Client: The target is a DUF3077 domain-containing protein from Acinetobacter: MPNQINKTAANHLEDAQVYLESLESVLLRLYTSYDQCDLSDDKAKAMLSVCEVLANGALEDIESASVKTKLYISAYIDLANGIVVTIDELSDFNLAKGHTAAAIHGLFLVAGQLKESLETAVYAVMKGGAA

The starting antibody Fv, numbered sequentially along each chain, is: VH: QVELVQSGAEVKKPGESLKISCKGSGYSLRHAYIGWVRQAPGKGLEWMGIIKINISNIRYSPSFQGQVTISADKSISTAYLQWSSLKASDTAMYYCARFYIVPREGDEPYWGQGTLVTVSS VL: DIALTQPASVSGSPGQSITISCTGTSSDVDNDYYVSWYQQHPGKAPKLMIYEDSKRPSGVSNRFSGSKSGNTASLTISGLQAEDEADYYCSSFDADTRGWVFGGGTKLTVL

Here is the predicted structure of the unmutated complex.
Amino acid sequence: MPNQINKTAANHLEDAQVYLESLESVLLRLYTSYDQCDLSDDKAKAMLSVCEVLANGALEDIESASVKTKLYISAYIDLANGIVVTIDELSDFNLAKGHTAAAIHGLFLVAGQLKESLETAVYAVMKGGAA
Amino acid sequence: QVELVQSGAEVKKPGESLKISCKGSGYSLRHAYIGWVRQAPGKGLEWMGIIKINISNIRYSPSFQGQVTISADKSISTAYLQWSSLKASDTAMYYCARFYIVPREGDEPYWGQGTLVTVSS
Amino acid sequence: DIALTQPASVSGSPGQSITISCTGTSSDVDNDYYVSWYQQHPGKAPKLMIYEDSKRPSGVSNRFSGSKSGNTASLTISGLQAEDEADYYCSSFDADTRGWVFGGGTKLTVL
Repeated sequence: MPNQINKTAANHLEDAQVYLESLESVLLRLYTSYDQCDLSDDKAKAMLSVCEVLANGALEDIESASVKTKLYISAYIDLANGIVVTIDELSDFNLAKGHTAAAIHGLFLVAGQLKESLETAVYAVMKGGAA
Repeated sequence: QVELVQSGAEVKKPGESLKISCKGSGYSLRHAYIGWVRQAPGKGLEWMGIIKINISNIRYSPSFQGQVTISADKSISTAYLQWSSLKASDTAMYYCARFYIVPREGDEPYWGQGTLVTVSS
Repeated sequence: DIALTQPASVSGSPGQSITISCTGTSSDVDNDYYVSWYQQHPGKAPKLMIYEDSKRPSGVSNRFSGSKSGNTASLTISGLQAEDEADYYCSSFDADTRGWVFGGGTKLTVL
């Protein structure tokens, strides 16, 4: 069991933003690899597996922040969970490459939007003060 | 309609292995956590671990780390709890439950019916 | 780390109101947590009675109410009936350990 360090809700949300920034970067690379037709099935599966870990990390941090502050940020949780589920579906299904590339690009955009939107939650948590 | 259906009661001897199951119906298992909960005869509820089935992300209670294995087969929406070598002290009712860490309206926990495991000479 | 402490037993007479307490501990002052309450009759799976400290799921009688003040949650059952005789557990999710924590349970006896 890891030795847990108690993190503030703001620290959780900031860490979620770091996960989402990393996710954006991997998704963009995956998308450009599809666009350039330079992607083996093994490489795509490996990169999606990394994306899934990053997305789940962001989700877990957002969940923890919500629990710690009783801040009802269900829209952010829904979006993070949707990203995780979509990556999982792409890993399991043998979609046509054009549809897969479009889905990856969509995920990239949504991850960026979530990352930016979390700044509002960070601000709200810091202004609220009380845990 | 969401249901969690657990495998049937088991009677085992010490040292035997066992794998019990919790099969969900409905789409929502991909979004929720499944928790395993033990209840020894006449005792309270103890969480054993949680799993997010779609990515097999598992967290064990410290009391059960290394004592059991939690796993899942997402293709059939099923979570598993497994012992490599049962002990008499493993005699208990075992529940699975679907829950959300941060629930929304309509995201109520849902419990399986329980699997009674009896381990005796 | 959240630990939930409940009294071992409580009792009441039909028609009375009773309250079951659930006191949490946490070393993290930034850790405000939600409490759920479960009712369990012998041989049955637990049933959710209260979530998010005070919210009642559809189909649960309004005789059951929940509240939380500081680190103590309370389940109140008004108009006590014989079928309310059961074990009651408080529960919470510990954001630091990501564990699904249960209290030790309280046996309610209806006299």

Consultant: The structures and effects we discuss are predictions from a structural model, plausible but unverified by experiment.

Client: What does heavy His31Asn + light Thr97Phe do?

Consultant: Predicted affinity is higher, and this becomes the working design. In CDR-H1, heavy His31 rests against target Val85, whereas the smaller asparagine only grazes target Asn81, Val84, Val85 and Asp88. Light position 97, in CDR-L3, makes no lasting contact with either side chain. Elsewhere, heavy Asn54 settles against target Glu52, and light Ala95 leaves target Val67. Neither mutation can be credited alone.

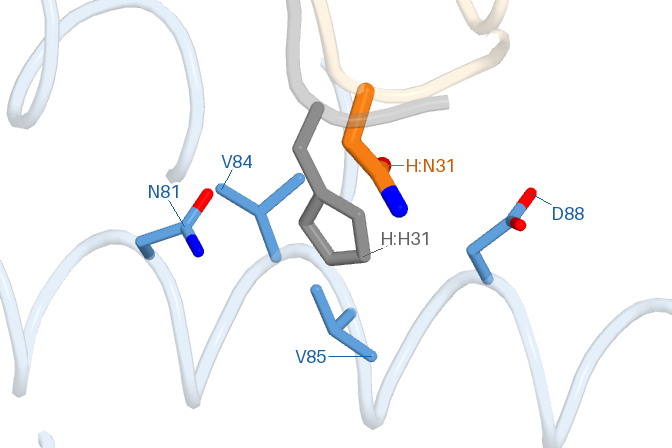
Heavy His31Asn near target Asn81, Val84, Val85 and Asp88, with the old binder laid onto the new pose, the old side chain gray, the new orange and target residues blue. These views use one predicted model apiece and draw its polar contacts as dashes; only those that persist from model to model count as bonds in the text.

Client: What about light Asp32Pro + light Phe97Thr?

Consultant: That is a far poorer predicted binder, so both are dropped. Light Asp32, in CDR-L1, lies against target Lys70 and forms a salt bridge with it. Proline removes the charge and constrains the backbone, a plausible cost. However, this design cannot be placed reliably on the target, and the reversion at light position 97 may also contribute.

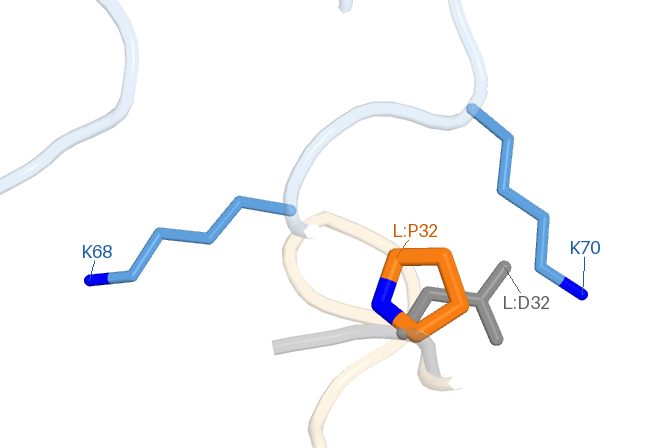
Light Asp32Pro with target Lys68 and Lys70.

Client: And heavy Asn57Leu?

Consultant: It is computed to be unfavorable, and asparagine stays. This CDR-H2 residue hydrogen-bonds to target Glu60, while leucine merely brushes target Asn56 and Glu60. A hydrophobic side chain probably suits this polar patch poorly.

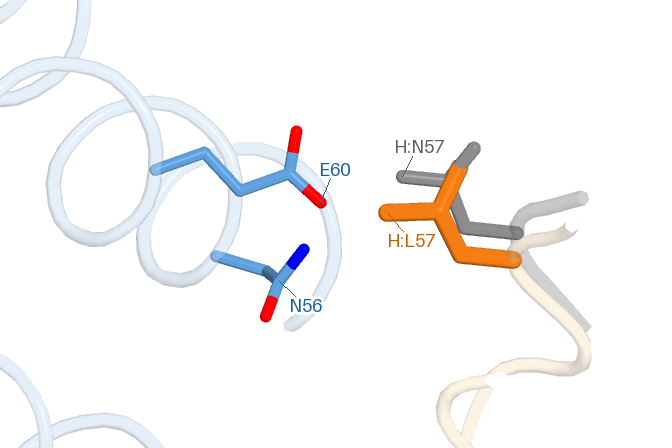
Heavy Asn57Leu with target Asn56 and Glu60.

Client: How does heavy Pro109Asp fare?

Consultant: Predicted affinity is much higher, and the mutation joins the working design. Neither residue at this CDR-H3 position keeps a contact with the target, so the effect seems indirect, perhaps through loop shape. Heavy Tyr33 switches its hydrogen bond from target Glu63 to Glu60, heavy Ile101 gains packing against target Glu60, and light Tyr34 meets target Val67. Meanwhile, heavy Asn57 loses its hydrogen bond to target Glu60, and light Arg98 loses one to that residue's backbone.

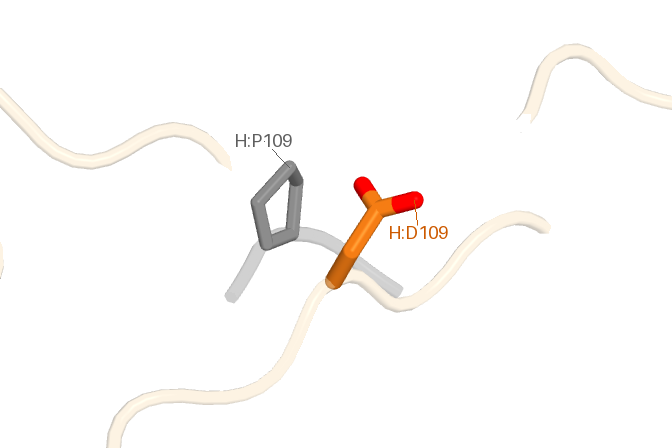
Heavy Pro109Asp, with no target residue near enough to draw.

Client: What happens with heavy Arg30Thr + light Asn31Asp?

Consultant: The pair is computed to be strongly unfavorable and is not kept. Heavy Arg30, in CDR-H1, forms salt bridges with target Asp88 and Asp92, but the short, neutral threonine scarcely reaches the former. Light position 31, in CDR-L1, goes from grazing target Lys68 to packing and forming a salt bridge with it. The lost bridges plausibly outweigh the new one, though the mutations are not separated here.

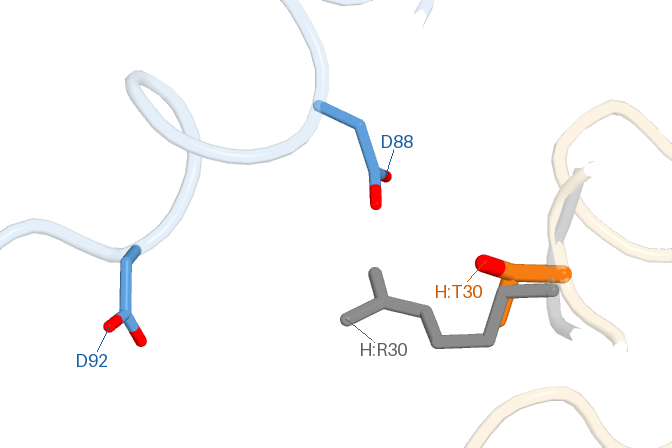
Heavy Arg30Thr with target Asp88 and Asp92.

Client: What about heavy Asn31Arg?

Consultant: Predicted affinity is much lower, so asparagine remains. It lightly touches target Glu52, Val84, Val85 and Asp88. The arginine design has no dependable pose, so contacts cannot explain the result. Nearby acids apparently do not guarantee that a positive charge helps.

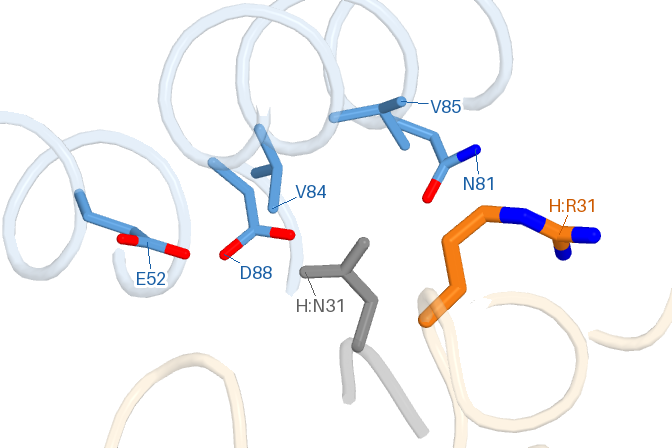
Heavy Asn31Arg laid onto the earlier design's pose, with target Glu52, Asn81, Val84, Val85 and Asp88.

Client: And light Tyr33Arg?

Consultant: This is a much poorer predicted binder, and it is set aside. Light Tyr33, in CDR-L1, hydrogen-bonds through its backbone to target Lys70. Arginine loses that bond and only skims target Val67. The backbone bond between light Asp32 and target Lys68 also goes, as does the packing of heavy Lys52 against target Asn56. A positive charge near two target lysines may displace the loop.

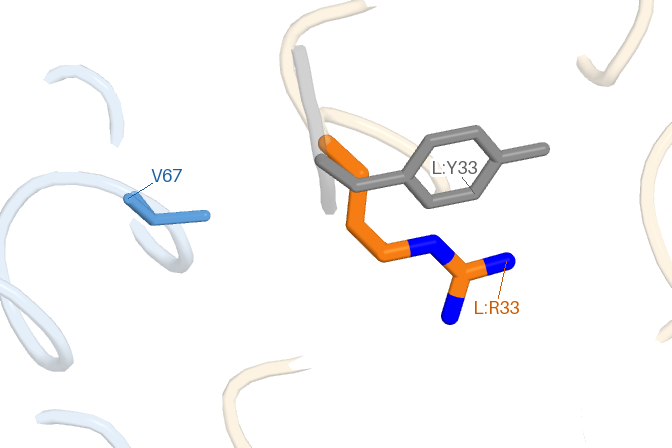
Light Tyr33Arg with target Val67.

Client: How does heavy Ile101Ser + light Tyr34Trp compare?

Consultant: Its predicted affinity is lower, and neither mutation is retained. Heavy Ile101, in CDR-H3, lies against target Glu60 and Glu63, and serine trades that packing for a hydrogen bond to the latter. In CDR-L1, tryptophan keeps the tyrosine's contacts with target Val67 and Lys70 and adds target Ser66. Other contacts appear too, although heavy Ile55 leaves target Val53. Lost isoleucine packing may be the cost, but either mutation could be responsible.

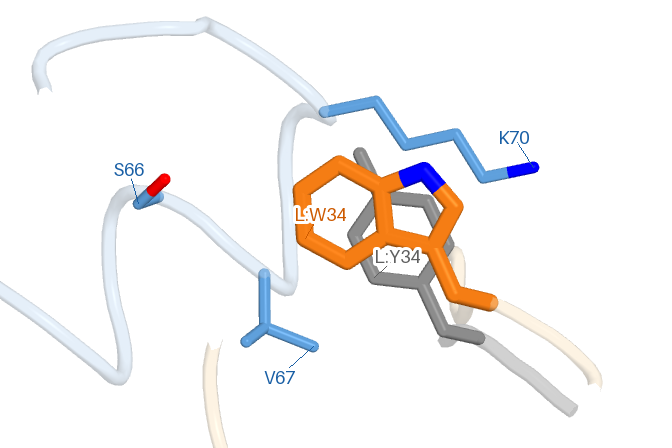
Light Tyr34Trp with target Ser66, Val67 and Lys70.

Client: What does light Asp30Tyr + light Asn31Phe give?

Consultant: A poorer predicted binder, so the working design stands. Light Asp30, in CDR-L1, nestles against target Thr8 and hydrogen-bonds to the backbone of target Ala9, while light Asn31 grazes target Lys68. Neither aromatic replacement holds a contact. A new hydrogen bond from heavy Asn54 to target Asp88 apparently does not compensate.

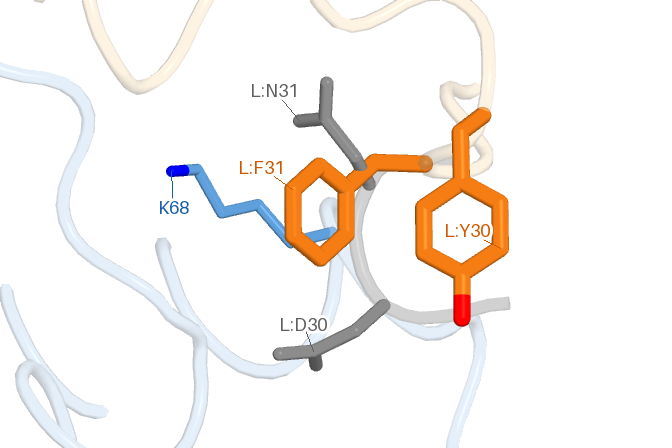
Light Asp30Tyr + light Asn31Phe with target Lys68, the old binder laid onto the new pose.

Client: And light Asp30Ala + light Asn31Asp, at the same positions?

Consultant: Predicted affinity is far lower, and both are discarded. Alanine loses the contacts with target Thr8 and Ala9, and the new aspartate only brushes target Lys70. Light Asp32 also loses its backbone bond to target Lys68. The loop's net charge is unchanged, which suggests that the exact placement of the carboxylate matters.

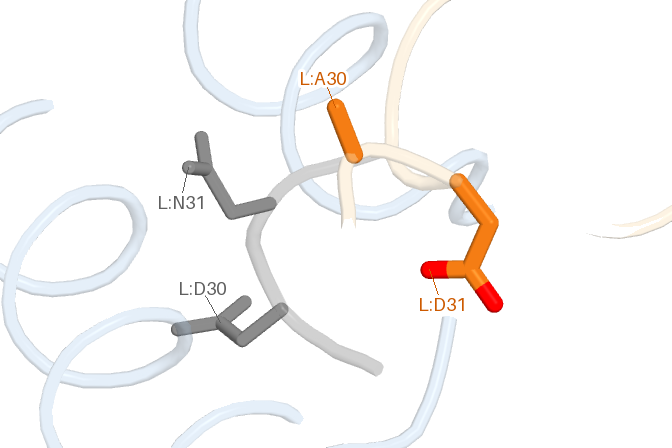
Light Asp30Ala + light Asn31Asp, the old binder laid onto the new pose, with no target residue near enough to draw.

Client: What about heavy Asn31Tyr + heavy Asn54Ser?

Consultant: The combination is computed to be unfavorable and is not adopted. Tyrosine turns faint contacts into packing against target Val85 and Asp88, with hydrogen bonds to target Asp88 and Glu89. In CDR-H2, serine preserves the hydrogen bond of heavy Asn54 to target Glu52 but not its packing. Heavy Ile101 also comes off target Glu60. These losses may outweigh the tyrosine's new contacts.

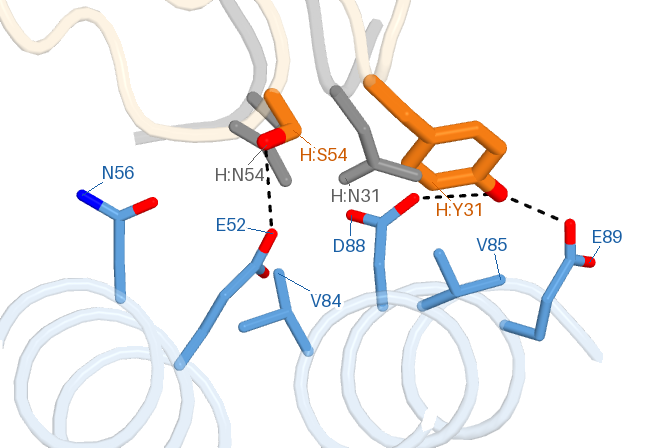
Heavy Asn31Tyr + heavy Asn54Ser with target Glu52, Asn56, Val84, Val85, Asp88 and Glu89.

Client: How does heavy Asn54Ser + light Asp30Gly do?

Consultant: It is a far poorer predicted binder, so nothing carries forward. Serine again hydrogen-bonds to target Glu52 without packing against it, and glycine gives up target Thr8 and Ala9. Heavy Asn57 and light Arg98 gain contacts with target Glu60 as heavy Ile101 leaves it. This design alone cannot apportion the cost.

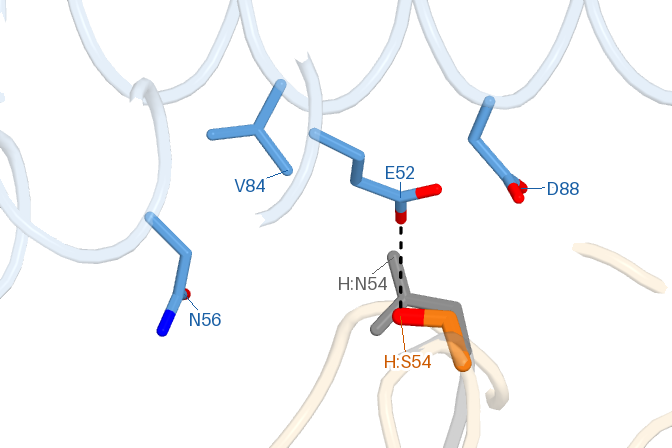
Heavy Asn54Ser with target Glu52, Asn56, Val84 and Asp88.

Client: And heavy Asn54Ser + light Asn31Asp?

Consultant: Predicted affinity is lower, leaving the working design unchanged. The aspartate replaces a faint touch on target Lys68 with packing and a salt bridge. Serine keeps only the hydrogen bond to target Glu52, and heavy Ile101 again parts from target Glu60. The extra bridge seems not to repay the lost packing.

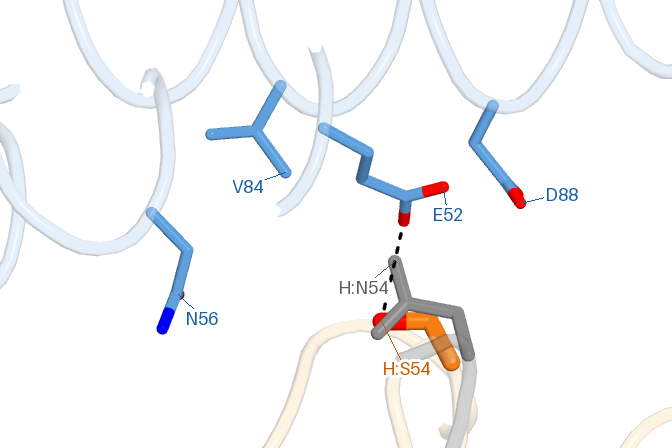
Heavy Asn54Ser beside target Glu52, Asn56, Val84 and Asp88.

Client: What does light Asp30Gly do alone?

Consultant: It is computed to be strongly unfavorable, so aspartate stays. The contacts with target Thr8 and Ala9 vanish. Heavy Ile55 and Ile101 also leave target Val53 and Glu60, respectively, although heavy Asn57 and light Arg98 gain hydrogen bonds. Glycine thus suffices for a large predicted loss. Since tyrosine and alanine lose the same local contacts, the aspartate probably anchors this end of the interface.

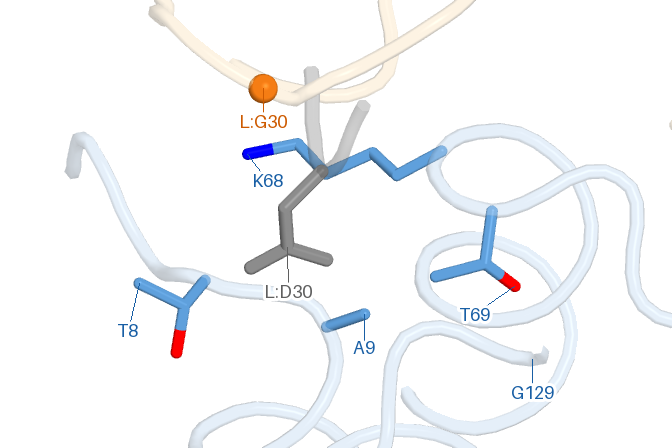
Light Asp30Gly with target Thr8, Ala9, Lys68, Thr69 and Gly129.

Client: Which design is best overall?

Consultant: The one carrying heavy His31Asn + heavy Pro109Asp + light Thr97Phe. Its predicted affinity is much higher than the starting design's, with moderate confidence in the modelled interface. Its sequence is: VH: QVELVQSGAEVKKPGESLKISCKGSGYSLRNAYIGWVRQAPGKGLEWMGIIKINISNIRYSPSFQGQVTISADKSISTAYLQWSSLKASDTAMYYCARFYIVPREGDEDYWGQGTLVTVSS VL: DIALTQPASVSGSPGQSITISCTGTSSDVDNDYYVSWYQQHPGKAPKLMIYEDSKRPSGVSNRFSGSKSGNTASLTISGLQAEDEADYYCSSFDADFRGWVFGGGTKLTVL

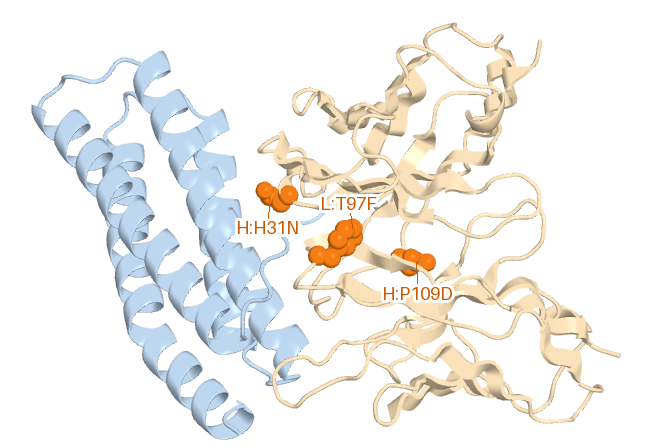
The whole final complex, with the target pale blue, the binder pale orange and side chains that differ from the start as orange spheres.

Client: So what does this target want from a binder?

Consultant: The predictions favor well-placed complementary charges. Heavy Arg30 pairs with target Asp88 and Asp92, and heavy Arg59 and light Arg98 with target Glu60. Light Asp32 and Asp53 meet target Lys70, and light Asp96 meets target Lys68. Light Asp30, reaching target Thr8 and Ala9, has the clearest support as an anchor.

They also favor aliphatic packing from heavy Ile55, Ile101 and Val102 along the target helix spanning Glu52 to Glu63, tyrosines at light 33 and 34, and polar asparagines at heavy 31, 54 and 57, though several of these are never varied alone. Aspartate is preferred to proline at heavy 109, despite making no steady contact.

They disfavor arginine at heavy 31 or light 33, leucine at heavy 57, and designs that remove light Asp30, light Asp32 or heavy Arg30. Designs that gain a hydrogen bond or salt bridge while giving up the packing of heavy Asn54 or Ile101 are also poorer predicted binders.